# Designing a minibinder against a bacterial DUF4440 protein

A tryptophan, with its broad indole ring, is the most distinctive residue of the site considered here on a bacterial DUF4440 domain-containing protein. The binder is a 75-residue miniprotein.

Target sequence: MKKILYIPLLFLMCSACAQEKGAKKTIQTQQLTKNNMDLTKLNETVRKAFEAWQNGNAQAFTSFFTEDAKLYDDGNPRDFKKFVKDACGHEKFTSIDKVEDEGKAIYGQFHTESWGDFKTYFKFKLNTEGKFDTLEIGQAN

Starting binder sequence: MIITVYLSAEEYKLSEDKYLVRLKARLEKDGKLIFYYEEENVVPSGSSPYMYLKHKIRQYIKENYPGYEVKFIEE

Backbone model:
């Protein structure tokens, strides 16, 4: 019986190569997008504000701050309400590198729609009433 | 050894999602102008461009004046 065309084993070898490529890409992709943002070290109020920021919810983000909240960019005063209006929903963290100041200082990779990606910090200052009276931002190294 | 960098950014809203932004940096060493930089862009967000401008100037100084400290002053 001449049936040399019935060698399904060759297709299984091709399937094995495709399986190897697919498995590597799938695992690597899931690992790279998993755990970019470990929030467990954040202060509880900071975490809620950070989540609002990451979701582009400017009203919720602002609600954690006092009416006269101050913003400093590398120590330079900025208009807090204008910053939130302009940047919330357009700029966000894509990873967290470290958390300091008892969960109130966030350092990580930060994406902006207009200007590209930077290492950035957000530092929140709580007052005695449990509201933020200050946000400090700037370029991290 | 310090390079002082005088920064400015002017923004003008053109529409809801369009801003004209002009960036300027003037670098001084020992009280003398050593470098001037200017950039003009139309961008979708009116967010502060100072982080971007500082980043570009830090890279320039790192490459051309290694070992210098940088002091930024906004005008």
């Amino acid at each position: 019986m001449k049936k040399i065309l019935y060698i399904p084993l060759l297709f299984l070898m091709c399937s094995a190569c495709a399986q190897e490529k697919g498995a590597k890409k799938t695992i690597q992709t899931q690992q790279l997008t998993k755990n970019n943002m470990d929030l467990t070290k954040l202060n509880e109020t900071v975490r809620k504000a950070f989540e609002a920021w990451q979701n582009g919810n400017a009203q919720a983000f602002t609600s954690f701050f006092t009416e006269d909240a101050k913003l400093y960019d590398d120590g330079n005063p900025r208009d807090f309400k204008k910053f939130v209006k302009d940047a919330c929903g357009h700029e966000k963290f894509t990873s967290i590198d470290k958390v300091e100041d008892e969960g109130k200082a966030i350092y990580g990779q930060f994406h902006t729609e207009s200007w590209g990606d930077f290492k950035t910090y957000f530092k929140f200052k709580l007052n005695t009433e449990g509201k933020f009276d200050t946000l400090e931002i700037g370029q991290a190294n | 050894m310090i390079i002082t960098v005088y920064l400015s950014a002017e923004e003008y809203k053109l529409s809801e999602d369009k801003y004209l932004v002009r960036l300027k940096a003037r670098l001084e060493k020992d009280g003398k102008l050593i470098f001037y930089y200017e950039e003009e862009n139309v961008v979708p967000s009116g967010s502060s461009p100072y982080m971007y401008l500082k980043h570009k100037i830090r890279q320039y100084i790192k490459e051309n004046y290694p070992g210098y400290e940088v002091k930024f002053i906004e005008e």

The tryptophan is the target's W115. Every structure described here, and every gain, loss or tie, is a computational estimate rather than a measurement. All mutations are in the binder, and each mutant is built on and compared with the reference, the best design so far. The first reference is the starting binder, which cannot be placed reliably on the target.

## The binder's helix and third strand

If M51Q/K71R is introduced, the binder is predicted to bind worse. A greasy helix residue becomes polar, while a positive charge on the fourth strand is conserved. Neither design has a dependable binding mode, so contacts offer no explanation.

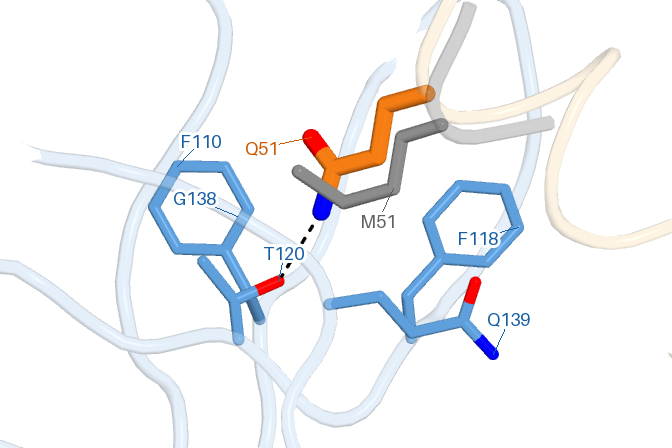
M51Q near target F110, F118, T120, G138 and Q139, with the old side chain gray, the new one orange and target residues blue, as in all close-ups. Only one of the repeated predictions is pictured each time, with dashes for its possible hydrogen bonds; a bond that most other predictions lack is treated as absent in the text.

Following Y52D, predicted binding is reduced. A large aromatic side chain in the helix gives way to a short acid, and the binder's placement stays uncertain.

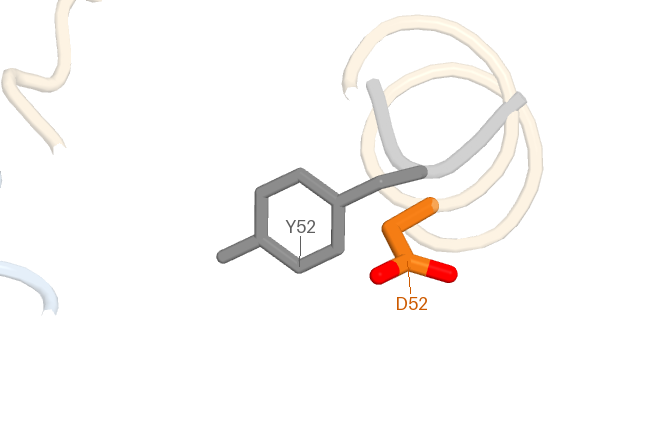
Y52D, with the old binder overlaid on the new pose and no target residue near enough to draw.

Y52E weakens modelled binding. Glutamate reaches farther than aspartate but also yields no reliable complex. Together, these mutants suggest that an acid is a poor substitute for this ring.

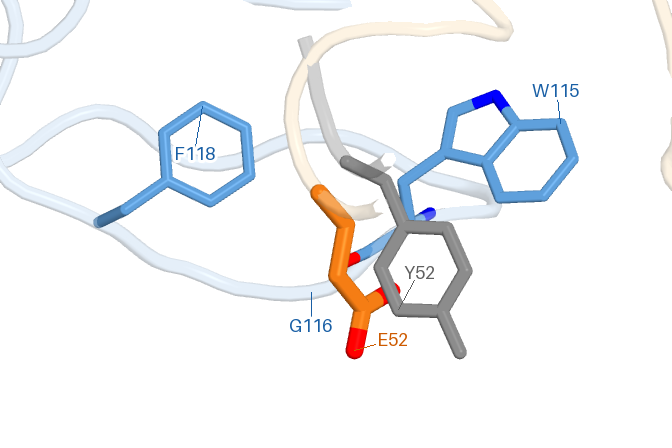
Y52E near target W115, G116 and F118, with the old binder overlaid on the new pose.

The N41F mutant is expected to bind about as strongly as the reference. The new phenyl ring on the third strand rests against target W115, where the asparagine had no trustworthy position. The aromatic pairing brings no clear advantage, and N41 stays.

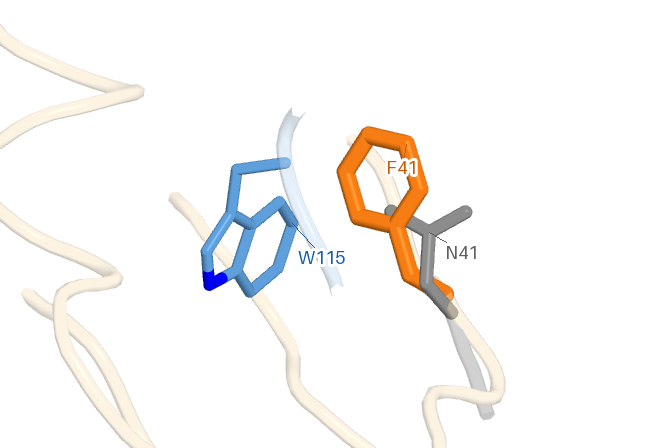
N41F beside target W115.

## The loop and the strands

With S47I/S48Q, the binder is predicted to bind worse. Both small serines in the loop before the helix become bulkier residues. No convincing pose emerges to show whether either is crowded.

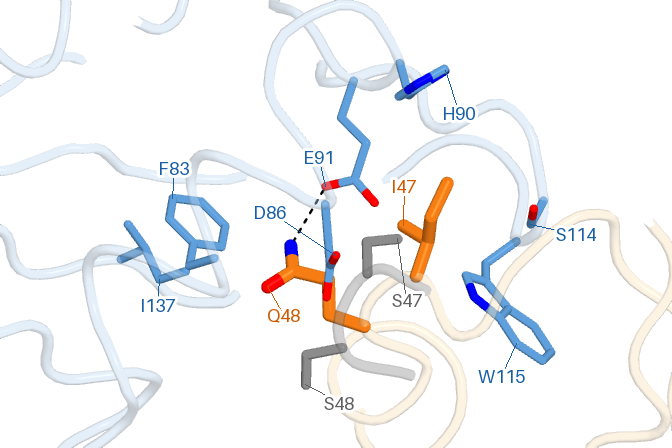
S47I/S48Q near target F83, D86, H90, E91, S114, W115 and I137.

After N41I/E74V, computed binding is reduced. Polar residues on the third and fourth strands become branched and hydrophobic. The complex remains ill-defined, and the two effects cannot be separated.

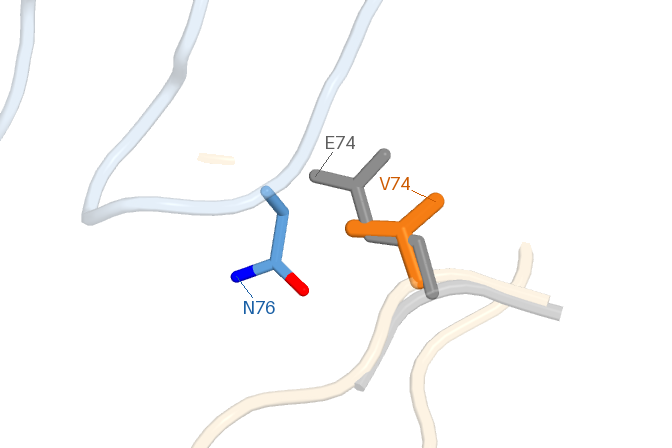
E74V near target N76, with the old binder overlaid on the new pose.

S47N/S48D lowers predicted affinity. The loop stays polar and gains a negative charge, which might be unwelcome at a site rich in acids, but no reliable structure supports that inference.

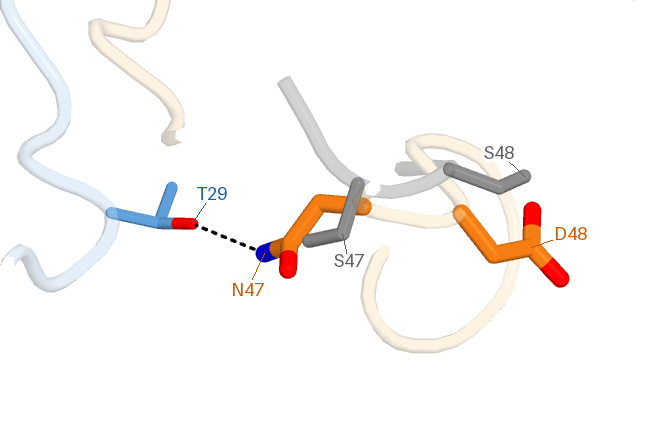
S47N/S48D near target T29, with the old binder overlaid on the new pose.

The V43I mutant is modelled as binding more weakly than the reference. It adds just one methylene group to the third strand, and the uncertain pose leaves the loss unexplained.

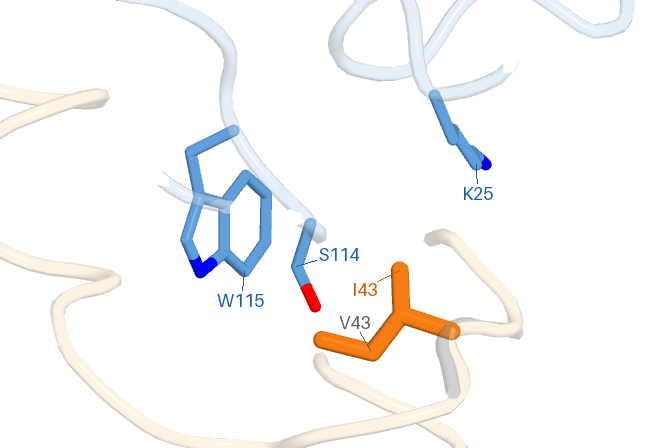
V43I near target K25, S114 and W115, with the old binder overlaid on the new pose.

If N41L/G46S is made, the binder is expected to bind worse. The strand gains a hydrophobic side chain and the loop loses a flexible glycine, without settling the binder on the target. The starting sequence remains the reference.

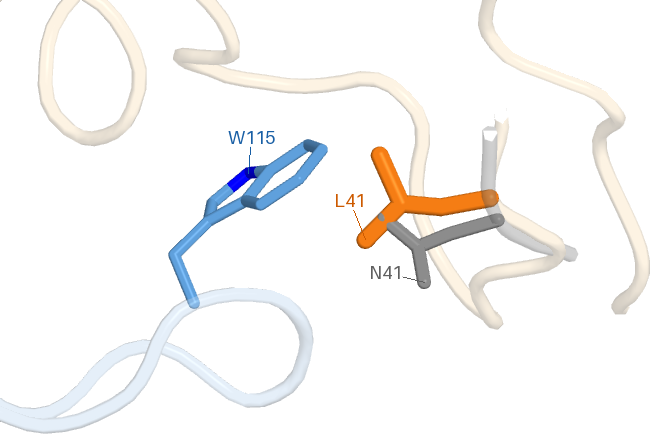
N41L beside target W115.

## The junction of loop and helix

Following S48N/K54R, predicted binding is greatly enhanced. A defined complex now appears. In the loop, N48 hydrogen-bonds to target D73. In the helix, R54 forms salt bridges with target D73 and D74 and lies against the latter, despite the like charge of target R78 nearby.

Lysine is also positive, but arginine's flat guanidinium group offers more hydrogen-bond donors and may suit adjacent carboxylates better. Since the mutations arrive together, neither can take sole credit. Both enter the reference.

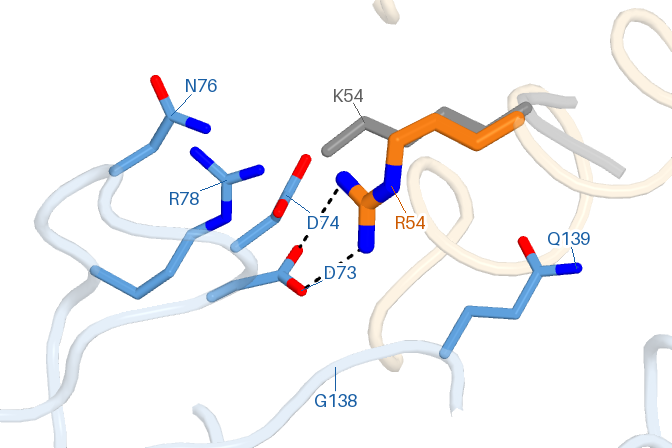
K54R among target D73, D74, N76, R78, G138 and Q139.

Y52H weakens predicted binding. Tyrosine leans on target W115, whereas histidine touches both W115 and F118. Touching more residues need not help: the smaller, more polar ring may cover this aromatic surface less well. Y52 is retained.

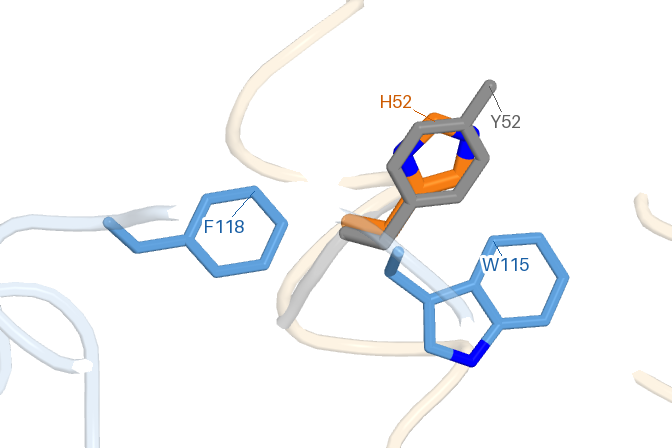
Y52H beside target W115 and F118.

The S47A/H55Q mutant is computed to bind more strongly than the reference. Alanine keeps serine's contact with target D86 and A87, gives up its hydrogen bond to target E91, and gains a backbone hydrogen bond to target W115. In the helix, glutamine stays against target F118 but loses histidine's backbone hydrogen bond to target Q139. Binder Y52 now reaches F118 too. These shifts suggest a better overall seating, and both mutations are carried forward.

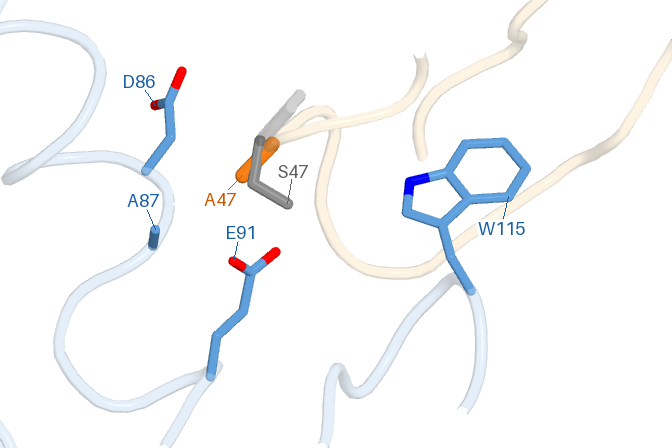
S47A among target D86, A87, E91 and W115.

With P44D/R54N, the binder is predicted to bind far worse. The loop proline had rested on target S114, and the arginine had bridged target D73 and D74. The mutant no longer docks reliably. A short, neutral asparagine cannot replace those salt bridges, a plausible cause, although losing the rigid proline may contribute.

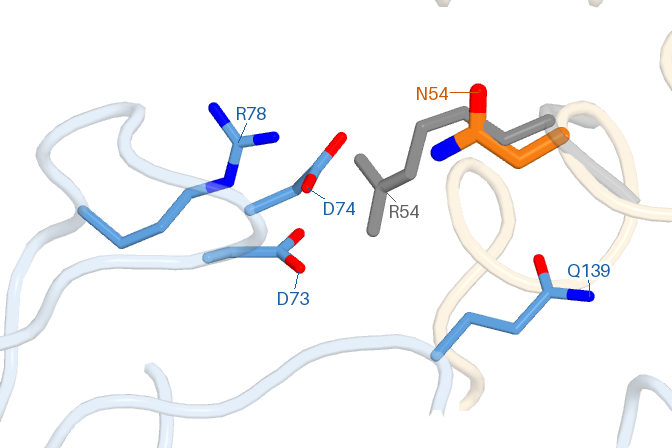
R54N near target D73, D74, R78 and Q139, with the mutant overlaid on the reference pose.

## The loop beside the target's helix

After G46P, modelled binding is greatly enhanced. Glycine makes no lasting contact, whereas the proline ring sits against D86 in the target's helix. Proline also restricts the backbone, so it may hold the loop in its bound shape and lower the entropic cost of binding. This mutation acts alone, so the gain is its own, and it joins the reference.

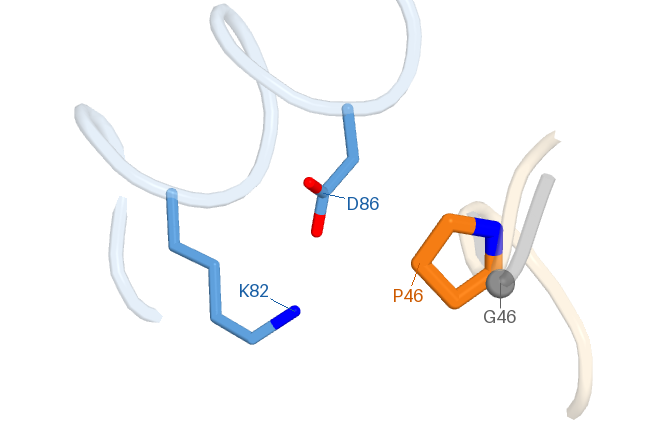
G46P beside target K82 and D86.

N41M/S45F lowers expected affinity. Methionine touches target W115, as asparagine does. Phenylalanine preserves serine's contact with target H90 and its backbone hydrogen bond to target S114, but lacks the hydroxyl to bond with the backbone of target D86. Binder L23, P44 and N48 also lose their packing against target W115, E113 and E91, respectively. The bulky ring may displace the loop, though its effect is not isolated. Neither mutation is kept.

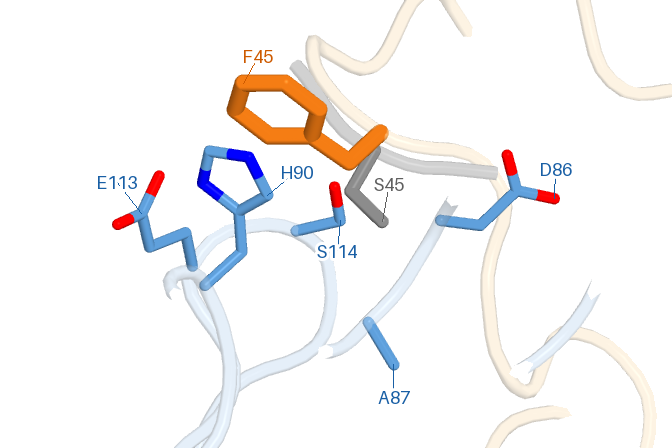
S45F among target D86, A87, H90, E113 and S114.

## The aromatic and charged surfaces

The Q55H mutant is predicted to bind about as strongly as the reference. In the current complex, either side chain lies against target F118 and hydrogen-bonds to target Q139. Binder M51 merely trades contact with target F118 for I137. Q55 stays, but the tie suggests that S47A supplied more of the earlier paired gain, with the caveat that the loop has since changed.

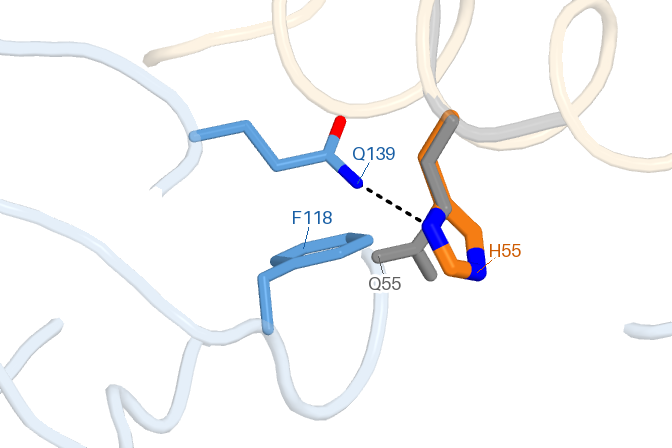
Q55H beside target F118 and Q139, with the old binder overlaid on the new pose.

If E39Y/Y52N is introduced, the binder is expected to bind far worse. On the third strand, E39 has no steady partner, and tyrosine only grazes target W115. N52 still meets target W115 and F118, but with a small amide in place of a ring. Binder N41 loses W115, and Q55 keeps only a packing contact with target Q139, losing the hydrogen bond. Binder E74 escapes the like charge of target D73, which evidently does not compensate. The result fits a preference for tyrosine at position 52, although E39Y may share responsibility.

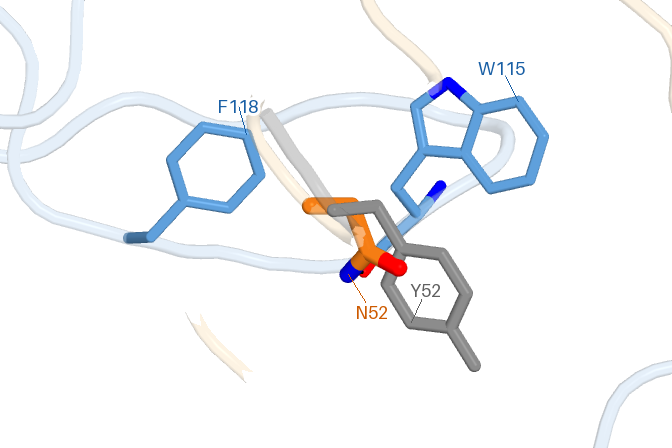
Y52N beside target W115 and F118.

Following E11L/R54E, predicted binding is sharply reduced. On the first strand, E11 had formed a salt bridge with target K82 while lying near the like-charged D86. Leucine removes both interactions, and E54 puts a negative charge where arginine had paired with target D73 and D74. No credible pose survives. Repulsion is a likely contributor, but the mutations are not tested separately. Both are discarded.

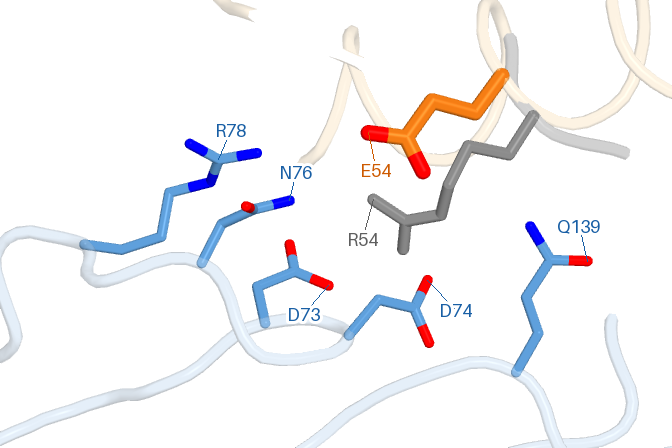
R54E near target D73, D74, N76, R78 and Q139.

## The interface as a whole

The best design carries G46P/S47A/S48N/K54R/H55Q. It is predicted to bind far better than the starting binder, through a confidently modelled interface.

Final binder sequence: MIITVYLSAEEYKLSEDKYLVRLKARLEKDGKLIFYYEEENVVPSPANPYMYLRQKIRQYIKENYPGYEVKFIEE

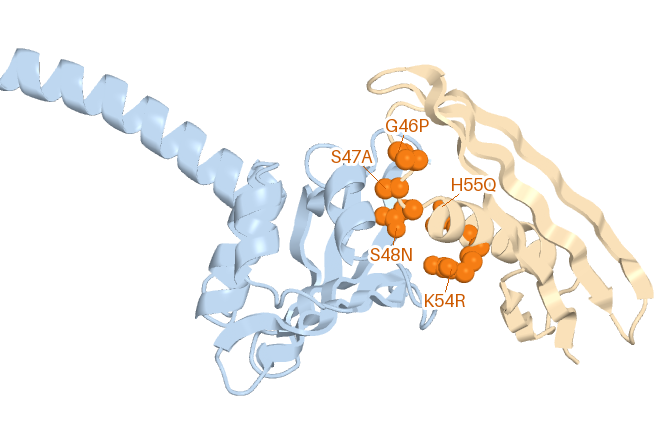
The final complex, with the target pale blue, the binder pale orange and side chains that differ from the start shown as orange spheres.

At the target's acidic pair, D73 and D74, the predictions favor arginine at binder position 54. Both mutants that replace it lose their pose, although each carries a second mutation. Nearby, binder Y50 rests on target R78, while binder E74 pairs with that arginine and hydrogen-bonds to target N76. Binder E11 supplies a separate salt bridge to target K82.

Around target W115, the models place binder V21, L23, N41, V43 and Y52. They favor tyrosine at position 52, spanning target W115 and F118, and show no benefit from a hydrophobic residue at 41. Binder M51 covers target F118 and G138, and position 55 accepts glutamine or histidine to bond with target Q139.

In the loop, the predictions favor a compact, stiff arrangement: P44 against target E113 and S114, S45 bonding to the backbone of target D86, P46 and A47 against that same residue, and N48 now hydrogen-bonded to target E91. They argue against a flexible glycine at 46 and acidic or smaller polar residues at 52. More tentatively, because the evidence comes from paired mutations, they disfavor bulk at 45 or 47 and any loss of positive charge at 54.